The starting design was a 79-residue helical minibinder that sat with its second helix against a predicted ABC-type ATPase from Thermomonosporaceae. Every structure and binding outcome here came from prediction, and none was measured.

Target sequence: MSVLTVVVGPPCSGKTTYVQAHAQDGDIVIDLDLIAQALGSPVTHGHADAITRTAQAARRAAITTAIRQHHRGARVWIVECDPSRQRRAEYHRAGARFVPMQASRAELHRRAADRPPHWHTLIDQQLARQSPQTHDRDARTTRTGRW

Starting binder: GRRERVRRAVDRFWEEVRPRLGARATTILFAIFALVQWSDDPERVLDEALERAERGNPDSRSVRPYLVALRRRVRRAAS

Here is the predicted structure of the unmutated complex.
């Protein structure tokens, strides 16, 4: 009944679109950019440092609470770019399913053309950390990367 | 203690309002409620969130009434 879903992928990989297509009314969605906007950010990306710090604190508290709500029967979606090994382990212990979002390097950079310039660096860094299977078009897997 | 009363008040109000929320408002309010609930100074955090929501985009303004109602409940629980 309740499902904890962690949607994972580099910037511009389609995470938000995936969640929007699948989440239902009443589902809890944890997304850093939406939290920053709720805290008054006037932009969709590239938030001011003070807003980003507060949004990150809120996100940390929200993830902990969302896992409790999942155990009480809530459907939960968590948007992650590149979660730490420790955070991945927490999600696994909570029974999360992972949805890896993938796109070619060229497609990610094309999508990032109108985003903050440092996103191109983030995309490249994250792709360099991922295993070759994660970039393979045939490697649509429910197992998240070998992090 | 005072902190425990505030935490319970936030949790009860969340359960009261969440059935009435659409997906976007749920996403926004859940994160703010969690931050307030577990803060060392929930009244200050909530006052700051309200101030930012008043200056923010339409989404943050749309959740403001729930934040005002939460502030009332937090203040009552903390007294």
């Amino acid at each position: 009944m309740s499902v904890l879903t962690v949607v994972v992928g580099p910037p511009c990989s389609g995470k938000t679109t995936y969640v929007q297509a699948h989440a239902q009314d009443g589902d809890i969605v944890i997304d850093l950019d939406l939290i920053a906007q709720a805290l008054g950010s006037p932009v969709t990306h590239g938030h001011a440092d003070a807003i980003t710090r507060t949004a990150q604190a809120a996100r940390r508290a929200a993830i902990t609470t969302a896992i409790r709500q999942h155990h009480r029967g809530a459907r939960v979606w968590i948007v992650e770019c590149d979660p730490s090994r420790q955070r991945r382990a927490e999600y696994h212990r909570a029974g999360a399913r992972f949805v890896p979002m993938q796109a070619s390097r060229a497609e990610l950079h094309r999508r990032a053309a109108d985003r903050p310039p440092h996103w191109h660096t983030l995309i490249d860094q994250q792709l360099a950390r991922q295993s070759p299977q994660t970039h393979d078009r045939d490697a649509r897997t429910t197992r998240t990367g070998r992090w | 203690g005072r902190r425990e009363r505030v935490r319970r008040a936030v949790d009860r109000f969340w359960e009261e309002v969440r059935p009435r929320l659409g997906a976007r408002a749920t996403t926004i309010l859940f994160a703010i409620f969690a931050l307030v609930q577990w803060s060392d100074d929930p009244e200050r955090v909530l006052d700051e969130a309200l101030e930012r929501a008043e200056r923010g985009n339409p989404d943050s303004r749309s959740v403001r009434p729930y934040l005002v109602a939460l502030r009332r409940r937090v203040r009552r629980a903390a007294s």

Along that helix, binder Thr27, Ile28, Phe30, Ala31, Ile32, Ala34 and Leu35 covered a largely nonpolar target surface formed by a strand and neighboring helices. At either end, binder Arg24 hydrogen-bonded to target Gln37 and binder Trp38 lay against target Arg68. From the third and fourth helices, binder Arg52 and Ser60 reached target Leu39 and Ala38, respectively.

## Mutant 1: binder Phe30 and Ala34

The first mutant had isoleucine in place of Phe30 and arginine in place of Ala34. The phenylalanine had nestled among target Ile28, Ile30, Ala62, Thr65, Ala66 and Gln69, and the alanine against target Ala61 and Ala62.

Predicted binding was far weaker, with no dependable docking arrangement. Losing the broad ring or forcing a long, charged side chain into a close helix contact could each have been responsible.

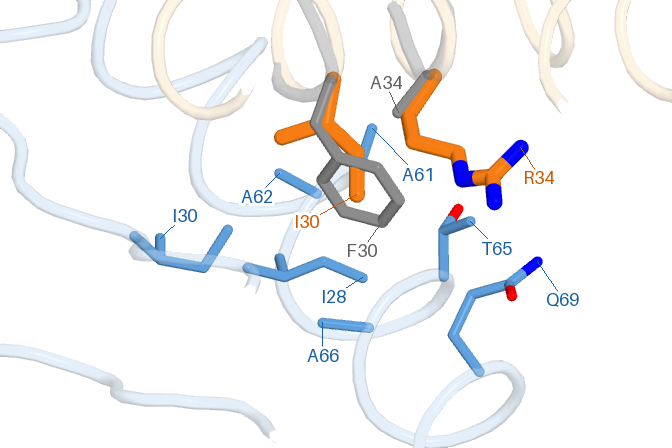
Isoleucine at 30 and arginine at 34, overlaid on the earlier pose near target Ile28, Ala61, Ala62 and Thr65, with old side chains gray, new ones orange and target residues blue. Only one of the repeated predictions is pictured each time, with dashes for its possible hydrogen bonds; a bond that most other predictions lack is treated as absent in the text.

## Mutant 2: binder Arg24 and Thr26

Methionine went in place of both Arg24, which had hydrogen-bonded to target Gln37, and Thr26, which had only grazed target Asp27.

This was inferior to the start by the score, and its placement was uncertain. Methionine cannot reproduce arginine's hydrogen bond, though the two changes were never separated.

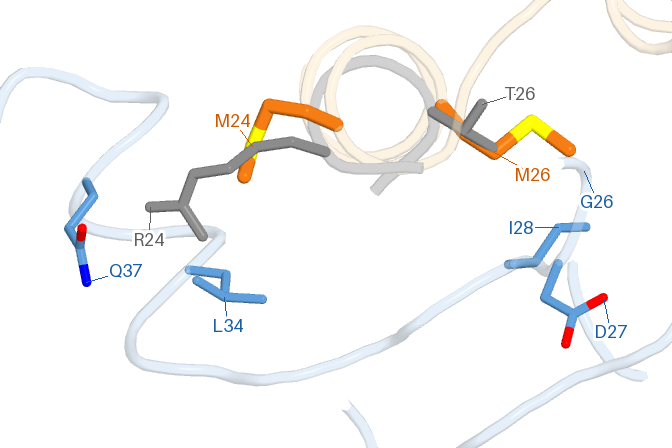
Methionines at 24 and 26 near target Asp27, Leu34 and Gln37.

## Mutant 3: binder Thr27 and Val68

Here serine stood in place of Thr27, which had rested on target Val29 and Leu34. Arginine came in place of Val68, a fourth-helix residue with no consistent target contact.

Predicted binding was far stronger, and this became the current lead. Ser27 still touched target Val29 and now hydrogen-bonded to its backbone, while the new arginine remained off the interface. Binder Arg24 gave up its bond to target Gln37 and joined binder Ile28 against target Leu34, and binder Asn57 bonded to the Gln37 backbone. The smaller serine may have let the helix settle closer to the strand, though the arginine could have helped indirectly.

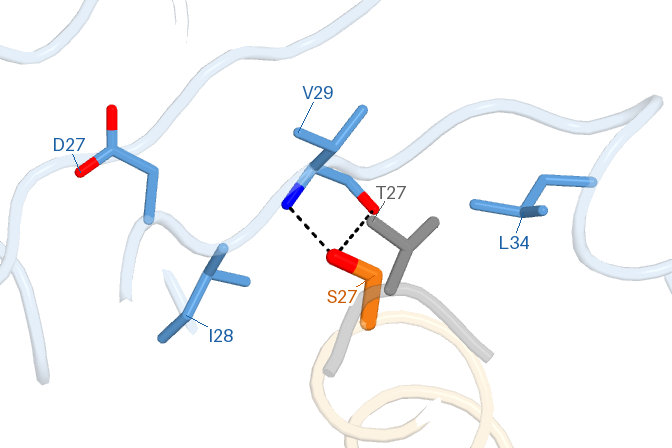
Serine in place of Thr27 beside target Val29 and Leu34.

## Mutant 4: binder Ser27

Threonine went back in place of Ser27, the partner of the target Val29 backbone, while binder Arg68 stayed.

The mutant was inferior to the current lead by the score. Thr27 touched target Leu34 but made no backbone bond. Binder Trp38 gained target Ala61, while the recent contacts of binder Arg24, Ile28 and Asn57 disappeared. Serine therefore accounted for at least part of the previous gain, perhaps because threonine's extra methyl shifted the helix.

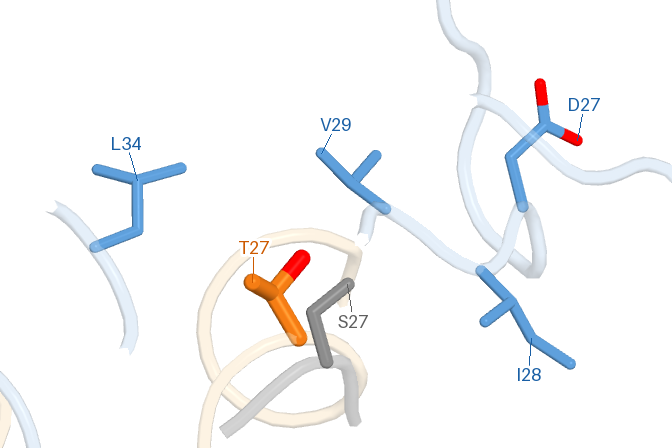
Threonine in place of Ser27 near target Val29 and Leu34.

## Mutant 5: binder Phe30

The only change was leucine in place of Phe30, whose ring in the current lead touched target Ile28, Ala62, Thr65, Ala66 and Gln69.

Predicted binding weakened. Leucine kept target Ile28, Thr65 and Ala66 but lost Ala62 and Gln69, and a new salt bridge from binder Glu15 to target Arg72 did not compensate. The pocket seemed to need the ring's breadth as well as its nonpolar character.

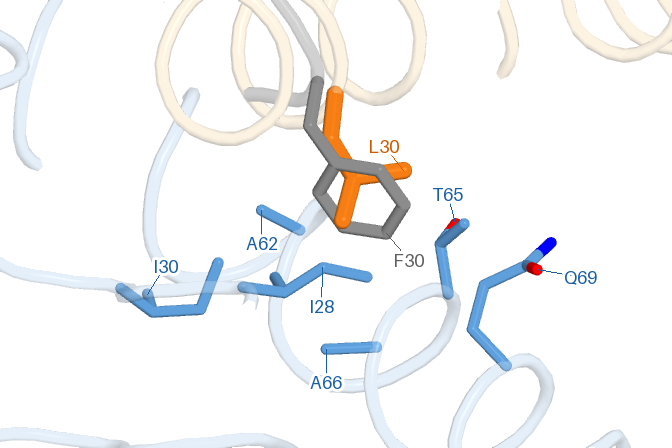
Leucine in place of Phe30 among target Ile28, Ala62, Thr65, Ala66 and Gln69.

## Mutant 6: binder Phe30 and Ala34

This mutant put tyrosine in place of Phe30, in that same pocket, and arginine in place of Ala34, which faced target Ala61 and Ala62.

By the score it was far inferior, and no reliable complex emerged. Keeping an aromatic ring did not rescue a design carrying Arg34. That cast suspicion on the arginine, although burying tyrosine's hydroxyl might also have been costly.

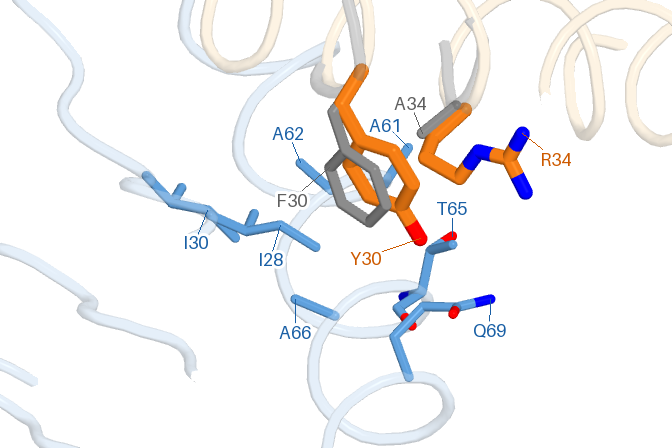
Tyrosine at 30 and arginine at 34, overlaid on the earlier pose near target Ile28, Ala61, Ala62 and Thr65.

## Mutant 7: binder Ser60

Methionine was tried in place of Ser60, which had lightly brushed target Gln37 and Ala38.

Predicted binding came out much weaker, even though the methionine packed against target Ala38. The contacts did not explain a loss of that size.

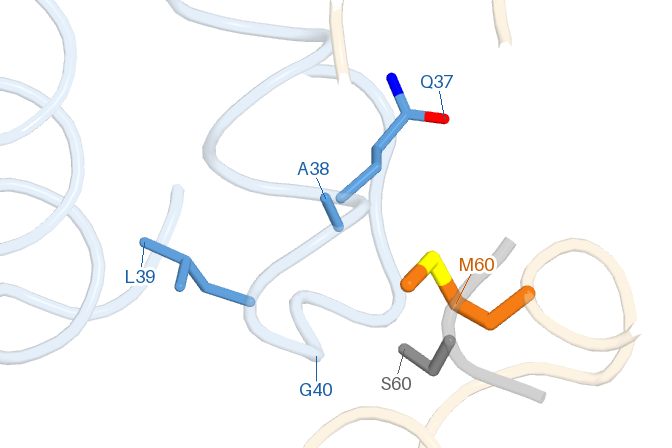
Methionine in place of Ser60 beside target Gln37 and Ala38.

## Mutant 8: binder Ala34 and Asn57

Lysine went in place of Ala34, against target Ala61 and Ala62, and glutamine in place of Asn57, a loop residue bonded to the backbone of target Gln37 and Ser41.

The pair was far inferior by the score. Lys34 touched both alanines and target Thr65, while Gln57 merely skimmed target Gln37, Ser41 and Pro42. Binder Arg24 regained its bond to target Gln37 and binder Ala31 reached target Ala58, but binder Phe30 lost target Gln69. A charge on a nonpolar patch and the lost loop bonds were both plausible causes.

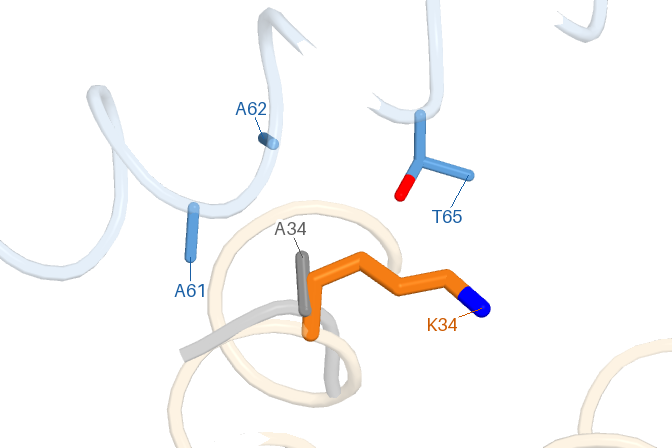
Lysine in place of Ala34 against target Ala61, Ala62 and Thr65.

## Mutant 9: binder Ser27 and Ala34

The changes were tryptophan in place of Ser27, which had bonded to target Val29, and glycine in place of Ala34, which had sat on target Ala61 and Ala62.

Predicted binding was far weaker, without a trustworthy pose. Tryptophan may have been too bulky beside the strand, while glycine removed a packing methyl and tends to loosen helices.

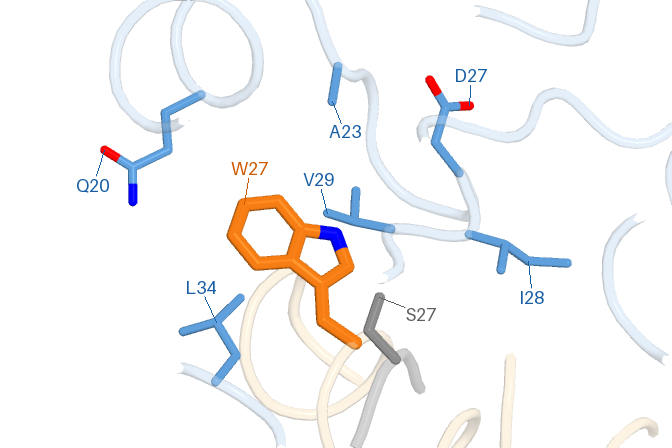
Tryptophan in place of Ser27 near target Asp27, Val29 and Leu34.

## Mutant 10: binder Phe30 and Leu46

Alanine was put in place of both Phe30, in the pocket by target Ile28 and Thr65, and Leu46, a third-helix residue without a lasting target contact.

The score marked this as far inferior, and the docking was unresolved. An emptied pocket would fit the leucine result at 30, but trimming Leu46 might also have disturbed the binder's fold.

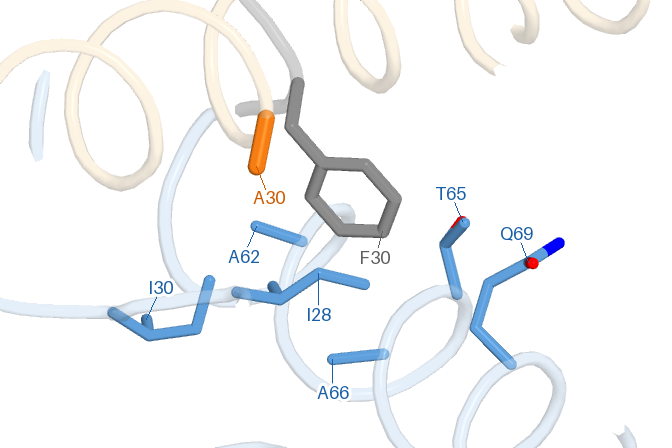
Alanine in place of Phe30 among target Ile28, Ala62, Thr65 and Ala66.

## Mutant 11: binder Ser27 and Ile28

Leucine stood in place of Ser27, next to target Val29, and histidine in place of Ile28, which had lain on target Leu34 and Ala38.

Predicted binding was again much weaker, and the binder could not be placed with confidence. Leucine had no hydroxyl to offer the strand, and histidine brought a polar ring to a nonpolar surface, so either could have hurt.

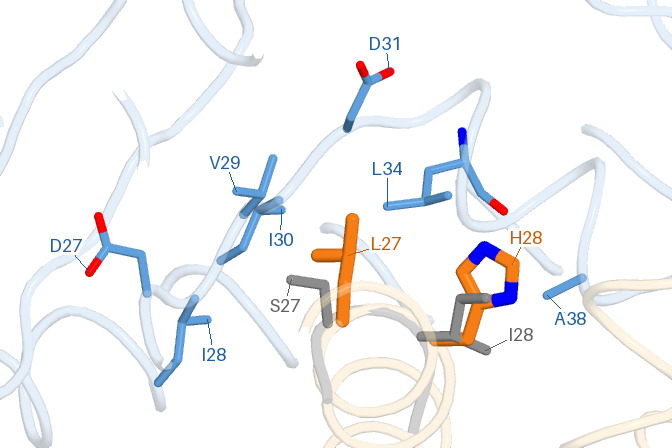
Leucine at 27 and histidine at 28, overlaid on the earlier pose near target Val29, Leu34 and Ala38.

## Mutant 12: binder Ala34

Proline alone went in place of Ala34, opposite target Ala61 and Ala62.

It proved far inferior by the score, with no convincing bound arrangement. Proline lacks the backbone hydrogen a helix needs, so it probably distorted the main binding helix.

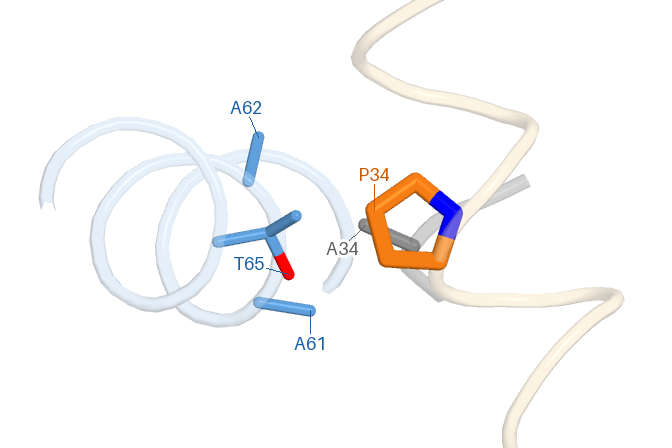
Proline in place of Ala34 near target Ala61, Ala62 and Thr65.

## Mutant 13: binder Ser27 and Arg52

This mutant combined threonine in place of Ser27, the target Val29 partner, with leucine in place of Arg52, which had touched only target Leu39.

Predicted binding was stronger, making this the current lead. Leu52 spread across target Leu39, Ala50, Ile51 and Thr54, and Thr27 rested on target Val29 and Leu34. Binder Arg24 traded target Leu34 for its bond to Gln37, and binder Ala31 and Asp59 gained target Ala58 and Ala38, respectively. Binder Phe30 lost target Gln69, and binder Ala34 lost target Ala62.

Because threonine alone had been a setback, the gain most likely came from leucine, which suited this mostly nonpolar patch better than a charged arginine.

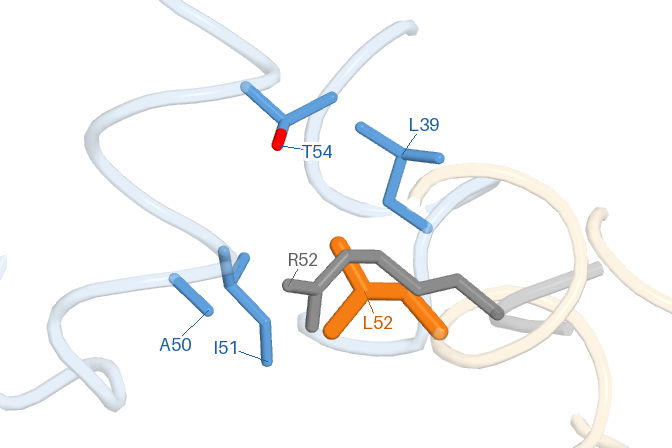
Leucine in place of Arg52 against target Leu39, Ala50, Ile51 and Thr54.

## Mutant 14: binder Ala34

Isoleucine was placed on the new lead in place of Ala34, which now touched just target Ala61.

The result was far inferior by the score and gave no reliable pose. Since isoleucine is nonpolar, the likely trouble was its branched bulk where the two helices ran close together.

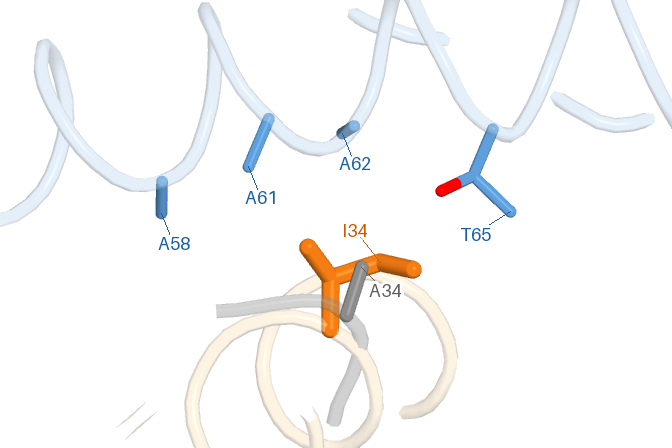
Isoleucine in place of Ala34 near target Ala58, Ala61, Ala62 and Thr65.

## Mutant 15: binder Leu35 and Ala53

Glutamate went in place of Leu35, which had covered target Ala57 and Ala58, and leucine in place of Ala53, which had only slight contact with target Ala38 and Leu39.

Predicted binding was far weaker, and the binder's position was left in doubt. The alanines offered glutamate no charge partner, and the larger residue at 53 may have added crowding.

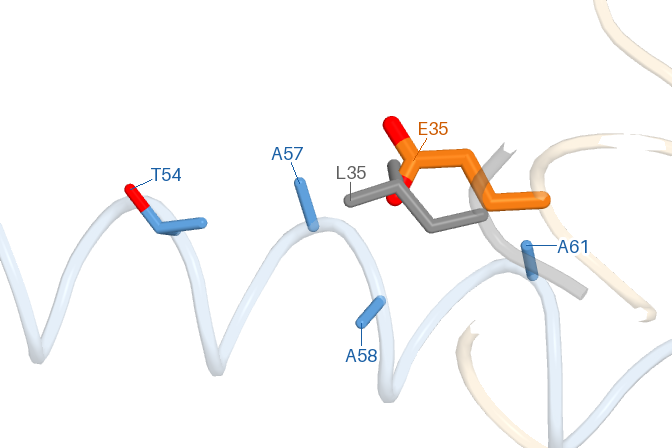
Glutamate in place of Leu35 near target Thr54, Ala57 and Ala58.

## Mutant 16: binder Ile32

The single change was leucine in place of Ile32, which in the current lead scarcely reached target Leu39.

This was superior by the score and was kept. Leu32 packed against target Leu39, perhaps because branching farther from the backbone gave it a better reach. Leucine also favors helices more than isoleucine does.

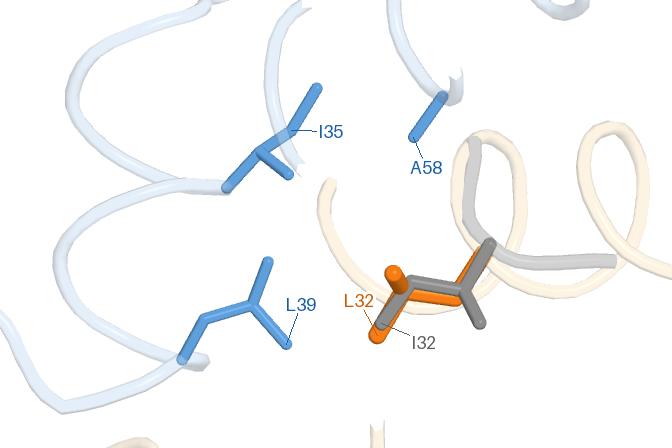
Leucine in place of Ile32 near target Ile35, Leu39 and Ala58.

## The resulting design

Mutant 16 was the best overall, far superior to the start by the score and with a confidently predicted interface. It carried binder Leu32, Leu52 and Arg68, with position 27 back at threonine.

Final binder: GRRERVRRAVDRFWEEVRPRLGARATTILFALFALVQWSDDPERVLDEALELAERGNPDSRSVRPYLRALRRRVRRAAS

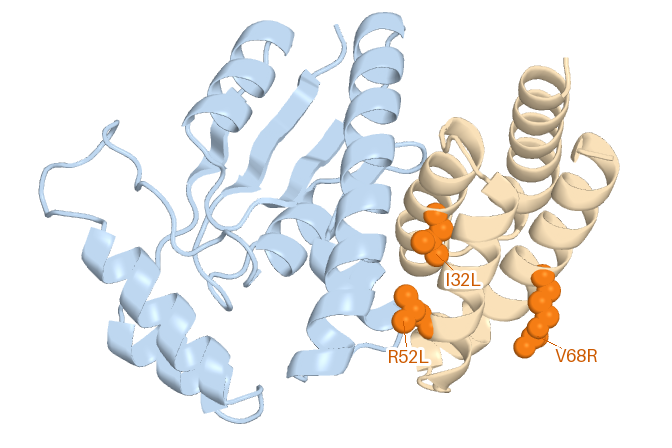
The final complex, with the target pale blue, the binder pale orange and side chains that differ from the start as orange spheres.

The predictions favored a nonpolar binder helix with closely matched side-chain sizes. Phenylalanine at 30 suited the pocket of target Ile28, Ala62, Thr65 and Ala66, and alanine at 34 suited the close approach to target Ala61 and Ala62. Leucines at 32 and 52 covered target Leu39, with the latter extending to Ala50, Ile51 and Thr54. Binder Ile28, Ala31 and Leu35 completed the nonpolar face, though none was tested alone.

Around the edge, the predictions favored a small hydroxyl side chain at 27 beside target Val29, with serine ahead in the only direct comparison. The final design also kept hydrogen bonds from binder Arg24 and Asn57 to target Gln37, and from binder Ser60 to the target Ala38 backbone.

The clearest things to avoid in these predictions were bulk or proline at 34, a smaller side chain at 30 and methionine at 60. Paired changes also argued, less directly, against large residues at 27 and against charged or polar groups on the nonpolar face.